# Reshaping a minibinder against a Bacillales ABM domain protein

Our target was an ABM domain-containing protein from Bacillales: MIIIHAKFYVNPEKREGFLAEVKPLIAESQAEEGNIYYDLYEQSEQKNVFIMVEAWRDSEAVKFHNATSHFTSFAGKAGEFLSAPLEVKLYNAEETNV

We started from this 83-residue minibinder: SFLDEVDKEIDKMSPNEQFNFFFRLLHRLQESKSEEEKRLLIRILKIFARKSKFYAQFFLNFLEVVGIKDPDGGDINFPYFSQ

The site lay along the target's helical stretch from K63 to E80 and the loop beyond it, out to L86. Helix 2 of the binder covered target residues such as F71, T72, A75 and G76, while helix 4 met the K63 to A67 end. All the structures and binding effects you will meet here were predicted by a model, and none should be taken as an experimental result.

## 1. F62W

We began on binder helix 4, where F62 rested against the target's A67. Tryptophan was predicted to improve binding, and this became the best design so far.

W62 kept the same partner, while the binder's F23 and Q30 stopped packing against target T72. Perhaps the broader ring covered the small alanine more fully, but the contacts did not explain the gain.

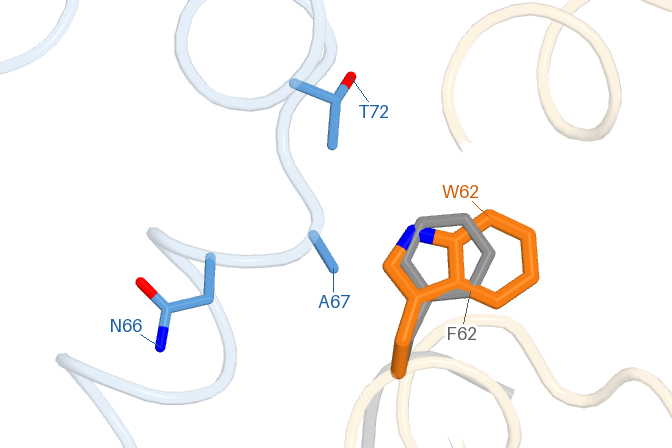
Binder edit F62W near target N66, A67 and T72, with the old side chain in gray, the new one in orange and target residues in blue. Only one of the repeated predictions is pictured each time, with dashes for its possible hydrogen bonds; the description keeps to bonds found in a majority of the models.

## 2. N20D and V66I

On helix 2, binder N20 lay against target G76 and G79 and hydrogen-bonded to the G79 backbone. Binder V66, on helix 4, only grazed target A67.

Together, the edits were predicted to diminish binding sharply, so we kept the previous design. The complex could not be modelled reliably. Aspartate lacks asparagine's hydrogen-bond donor and may have been repelled by target E80, though the isoleucine could also have been responsible.

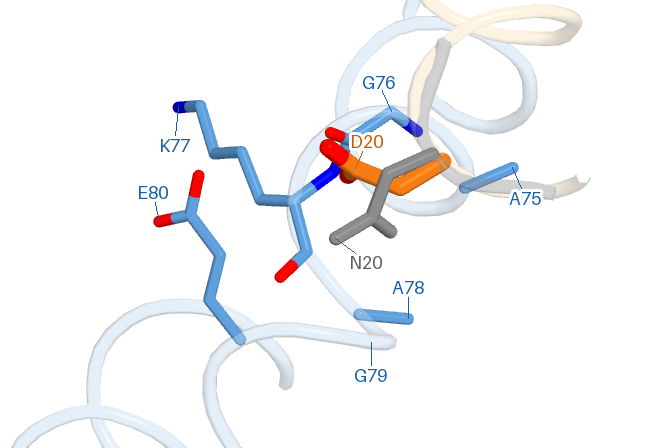
N20D near target G76, G79 and E80, with the variant laid onto the earlier design's pose.

## 3. F23L and V66I

Here V66I, at the fringe of target A67, came with an edit to binder F23, whose ring sat on target F71 and A75.

This variant was expected to be a much weaker binder, with no dependable placement, and was dropped. Leucine may have filled the ring's space poorly. But notice that V66I appeared in both this trial and the previous one, so it remained a suspect.

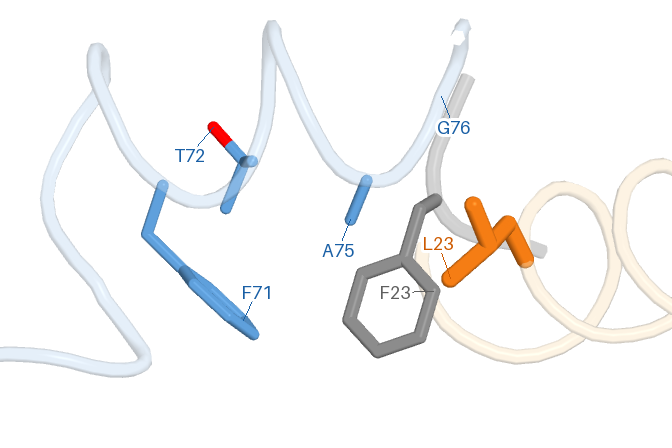
F23L beside target F71, T72, A75 and G76.

## 4. N20K and N61E

Now we changed two charges, at binder N20, over target G76 and G79, and binder N61, against target K63. The pair was predicted to impair binding and was not kept.

K20 formed a salt bridge with target E80 but gave up the glycine contacts and the backbone hydrogen bond. E61 simply packed on K63, and binder R24 gained a bond to the target's G76 backbone. An exposed salt bridge may have been a poor trade for asparagine's close fit.

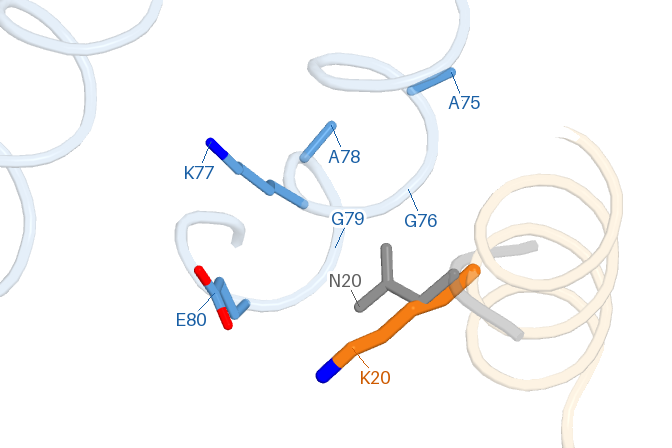
N20K near target G76, G79 and E80.

## 5. H27N, W62E and V65E

Binder H27 touched target S69, T72 and S73, with a hydrogen bond to T72. Binder W62 covered target A67, and binder V65 nestled against target K63, F64 and A67.

These edits were predicted to diminish binding severely and were discarded. No trustworthy pose emerged. Burying glutamates against alanine and phenylalanine would cost them their water, a plausible cause, although losing the histidine may also have mattered.

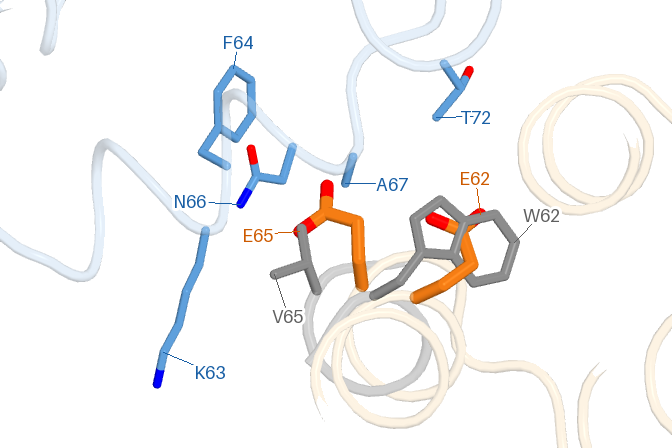
V65E and W62E near target K63, F64 and A67, with the variant laid onto the earlier design's pose.

## 6. F58Y

What about adding a single hydroxyl? Binder F58, on helix 4, leaned on target N66 and F71. The tyrosine version was expected to be a weaker binder, so we left it behind.

Y58 kept both contacts and hydrogen-bonded to the N66 backbone. Elsewhere, binder F23 regained target T72, but binder N20 lost its packing on G79 and binder Q30 its bond to T72. Accommodating the hydroxyl may have shifted helix 2.

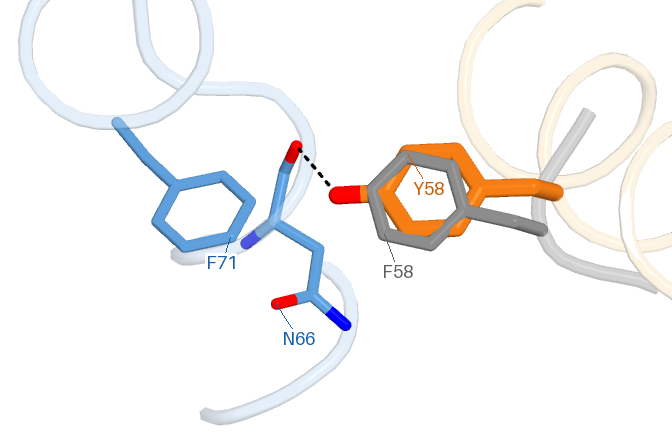
F58Y beside target N66 and F71.

## 7. Q30R and F58Q

Binder Q30, on helix 2, touched target S69 and hydrogen-bonded to T72 and the A67 backbone. Binder F58 still lay against target N66 and F71. Replacing both was predicted to boost binding, and both edits entered the best design so far.

R30 kept only the A67 backbone bond, and Q58 traded ring packing for a hydrogen bond to target N66. Farther away, binder N16 now touched target P85 and bonded to the backbones of A84 and L86. The binder may have settled in a way that let helix 2 reach that loop, though neither edit could take sole credit.

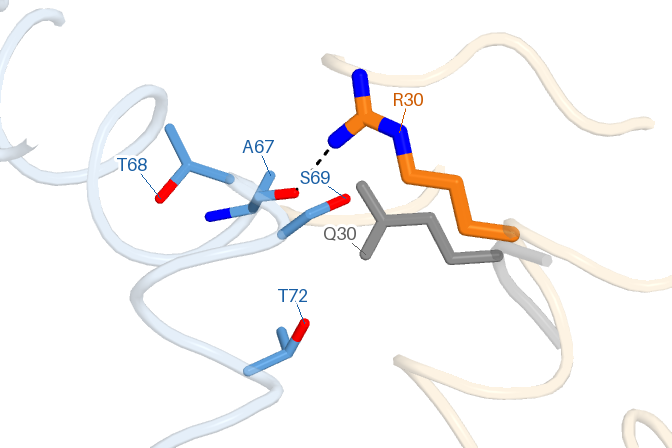
Q30R near target A67, T68, S69 and T72.

## 8. W62V and V66Y

Next we moved bulk along helix 4, shrinking binder W62, which covered target A67, and enlarging binder V66, which skimmed it. This was predicted to impair binding heavily, and we rejected it.

Both new residues touched A67, and Y66 bonded to its backbone. Helix 2 picked up contacts with target S69 and T72, but binder V65 lost target K63. Valine may have been too small to replace a ring, or tyrosine may have displaced the helix.

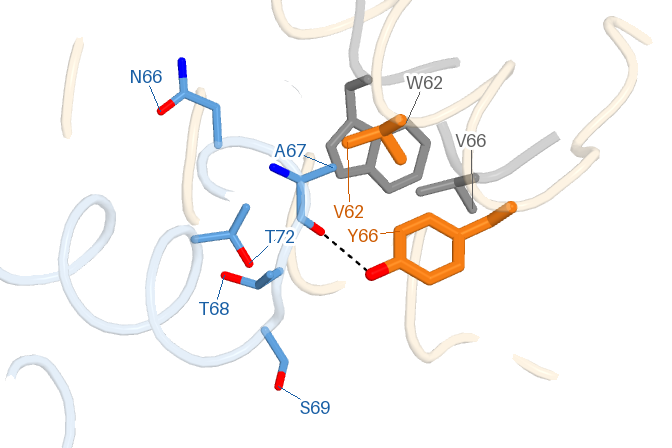
W62V and V66Y around target N66, A67 and T68.

## 9. F23H and L26V

Back on helix 2, binder F23 met target F71 and A75, while binder L26 made only glancing contact with target T72.

A far weaker binder was expected from this pair, and we set it aside. Its position on the target was uncertain. Histidine kept a ring but made it smaller and more polar, probably a poor match for that nonpolar patch. The valine's share was unresolved.

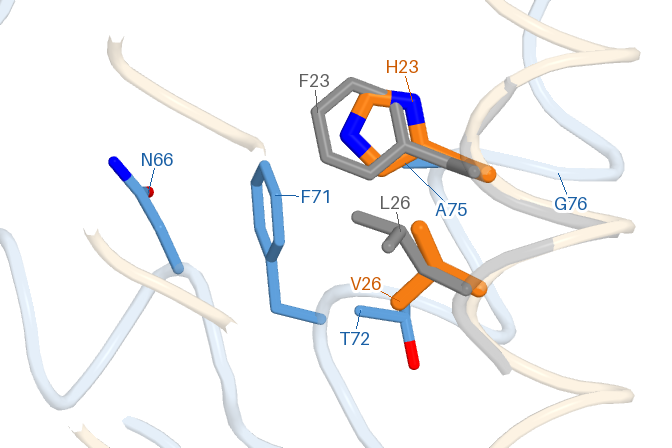
F23H and L26V near target F71, T72 and A75.

## 10. N16A and R24Q

Binder N16 touched target G79 and P85 and hydrogen-bonded to the A84 and L86 backbones. Binder R24 lay over target G76. The two edits were predicted to diminish binding greatly and went no further.

A16 made no lasting target contact. Q24 stayed on G76 and added a backbone bond, and binder F23 picked up target T72. The likelier culprit was therefore the loss of asparagine's hold on the loop.

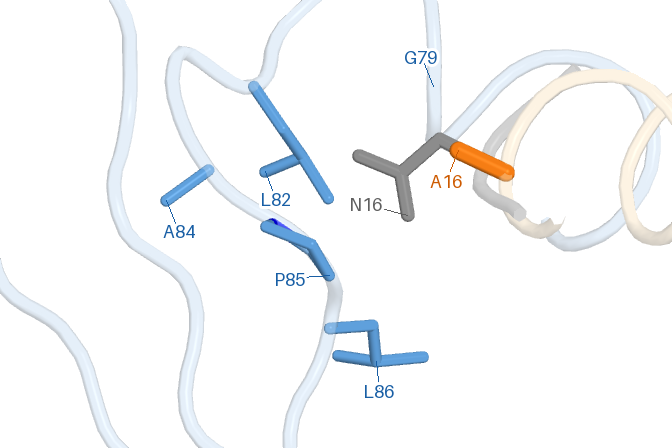
N16A near target G79, A84, P85 and L86.

## 11. R30K

Binder R30 hydrogen-bonded to the target's A67 backbone. Swapping in lysine was predicted to leave binding essentially unchanged, and arginine stayed.

K30 made the same bond, suggesting that either long, positively charged donor could do this job.

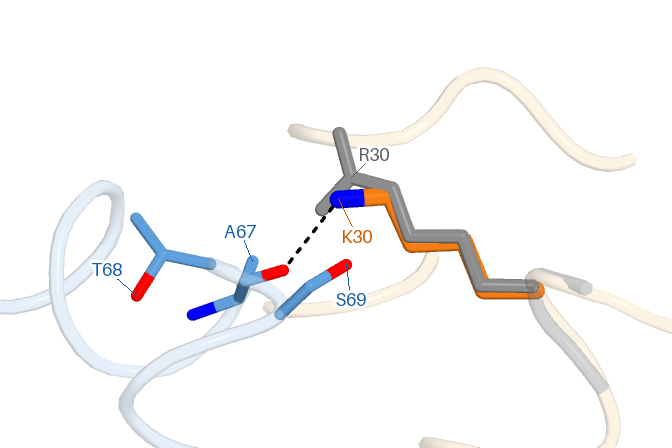
R30K beside target A67, T68 and S69.

## 12. Q58H and V65A

Binder Q58 hydrogen-bonded to target N66, and binder V65 fitted against target K63, F64 and A67. With both replaced, the design was expected to be a much weaker binder and was not adopted.

H58 touched N66 without the hydrogen bond, while A65 lost F64 and scarcely reached K63 or A67. Helix 4 had given up both a polar link and nonpolar packing, and either loss could have been costly.

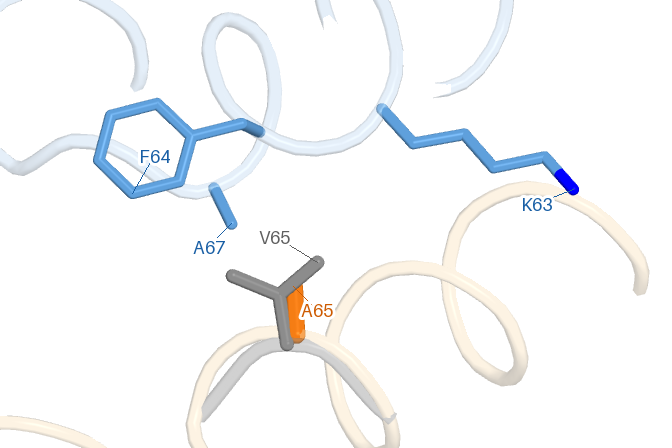
V65A near target K63, F64 and A67.

## 13. N16T, N20G and L26V

Binder N16 held the target's A84 to L86 loop. Binder N20 lay along target G76, K77 and G79, bonding to the G79 backbone, and binder L26 brushed target T72. This combination was predicted to impair binding severely, so the best design so far stood.

T16 kept only G79, and G20 hardly reached the target. Binder V26 and F23 both packed on T72, but that apparently could not make up for the asparagines' lost backbone bonds. Glycine may also have loosened the helix.

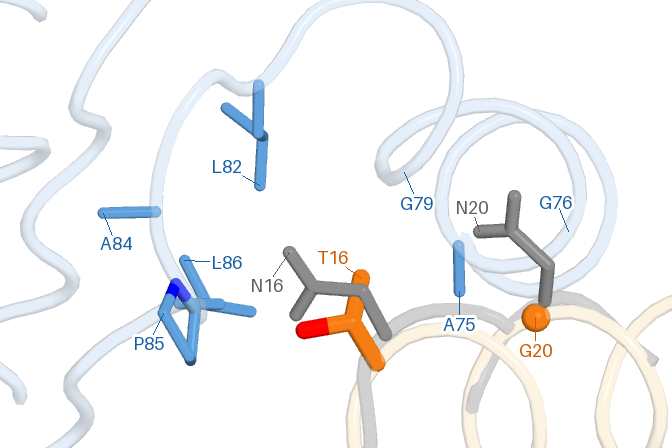
N16T and N20G near target G76, G79, A84 and L86.

## 14. F48L

Binder F48 sat on helix 3, with no persistent target contact. Leucine was predicted to make little difference to binding, and we retained phenylalanine.

L48 was likewise away from the interface, where one hydrophobic side chain could apparently stand in for another.

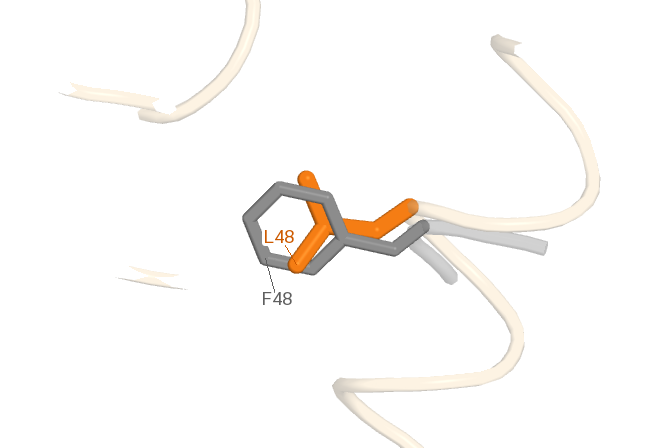
F48L, with no target residue close enough to be drawn.

## 15. F19I, F23R and V65T

All three positions made nonpolar contacts: binder F19 with target A75 and L86, binder F23 with target F71 and A75, and binder V65 with target K63, F64 and A67.

The edits were predicted to diminish binding drastically and were abandoned. No reliable complex was obtained. A charge at 23 and a hydroxyl at 65 probably suited those greasy surfaces badly, though the three effects could not be separated.

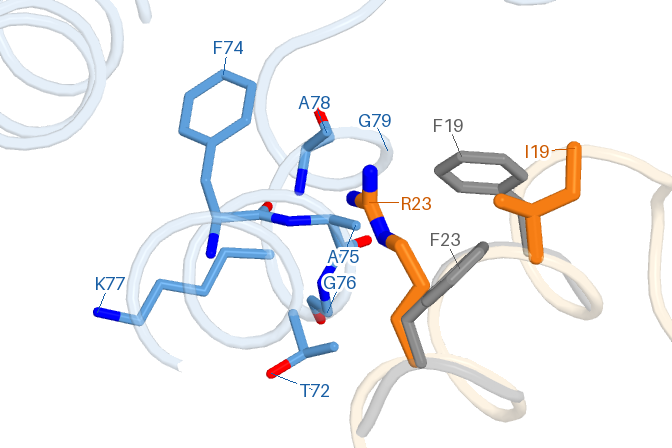
F23R and F19I near target T72, A75 and G76, with the variant laid onto the earlier design's pose.

## 16. F23M and R30L

Here we replaced binder F23, on target F71 and A75, along with binder R30, which bonded to the target's A67 backbone.

We passed over this variant, which was expected to be a far weaker binder and had no convincing pose. Methionine lacks a flat ring, and leucine's side chain cannot donate a hydrogen bond. Either could have mattered.

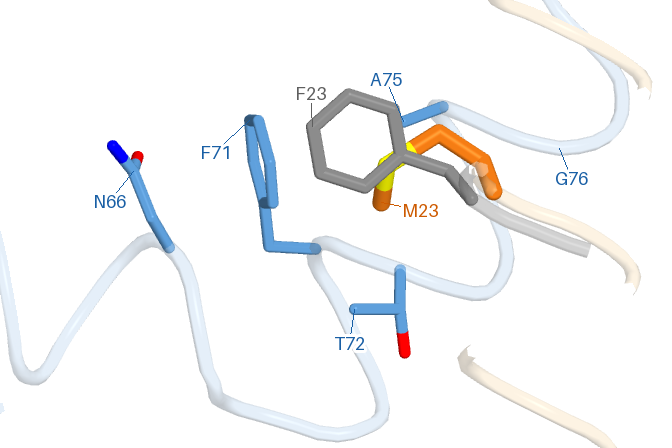
F23M near target F71, T72 and A75, with the variant laid onto the earlier design's pose.

## 17. R24Y, R30V and N61I

Three polar binder residues became more hydrophobic: R24 over target G76, R30 at the target's A67 backbone, and N61 against target K63.

This was predicted to impair binding greatly, and none of the edits was kept. The binder could not be placed with confidence. Valine could not supply the side-chain bond at 30, and removing two arginines also changed the charge, but the cause remained open.

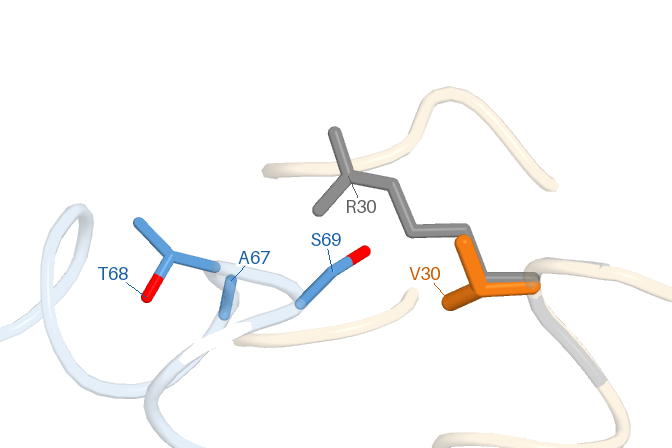
R30V near target A67, T68 and S69, with the variant laid onto the earlier design's pose.

## 18. F19M, W62F and V66L

Binder F19 touched target A75 and L86, binder W62 covered target A67, and binder V66 sat at that alanine's edge. Together, these edits were predicted to improve binding, and all three were carried forward.

M19 kept L86 but released A75. F62 still packed on A67, L66 only grazed it, and binder R30 gained contacts with target T68 and S69. The hydrophobic swaps may have allowed a closer fit. Although tryptophan had been preferred alone in trial 1, this combination could not tell us whether reverting it helped.

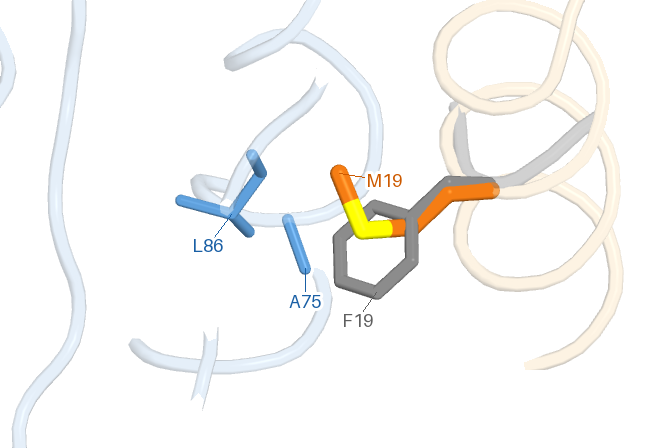
F19M beside target A75 and L86.

## The best design

Trial 18 gave the best design overall: SFLDEVDKEIDKMSPNEQMNFFFRLLHRLRESKSEEEKRLLIRILKIFARKSKFYAQQFLNFLEVLGIKDPDGGDINFPYFSQ

It differed from the start by F19M, Q30R, F58Q and V66L. Its interface was modelled with confidence, and it was expected to be a much stronger binder than the starting design.

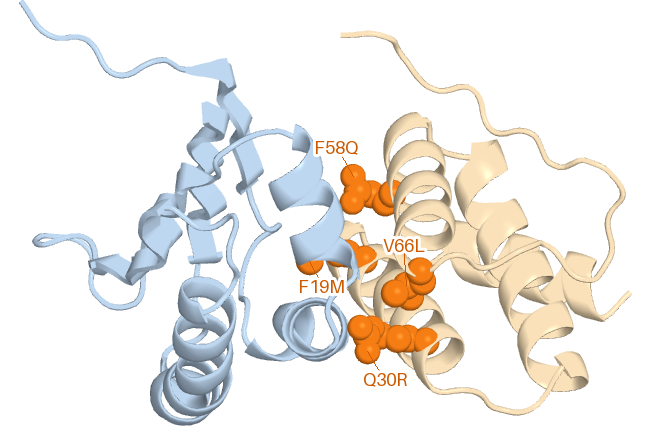
The whole final complex, with the target in pale blue, the binder in pale orange and the side chains that differ from the start as orange spheres.

## What this target wanted

The predictions favored a nonpolar center with hydrogen bonds around it. On the binder, that meant phenylalanine at 23 against target F71 and A75, an aromatic ring at 62 over target A67, and valine at 65 against target K63, F64 and A67. Methionine served at 19, beside target L86.

Around that center, they favored binder asparagines at 16 and 20 for the target backbone at A84, L86 and G79, and arginine or lysine at 30 for the A67 backbone. The best design also paired binder H27 with target T72, Q58 with target N66, and R24 with target G76 and E80.

The predictions argued against replacing binder F23, putting small or polar residues at 62 and 65, removing the asparagines at 16 and 20, or making 30 hydrophobic. Most of those warnings came from combined edits, so they were clues about individual positions rather than proof. And a new hydrogen bond or salt bridge was not enough to raise predicted binding: it seemed to matter just as much which contacts were given up to make it.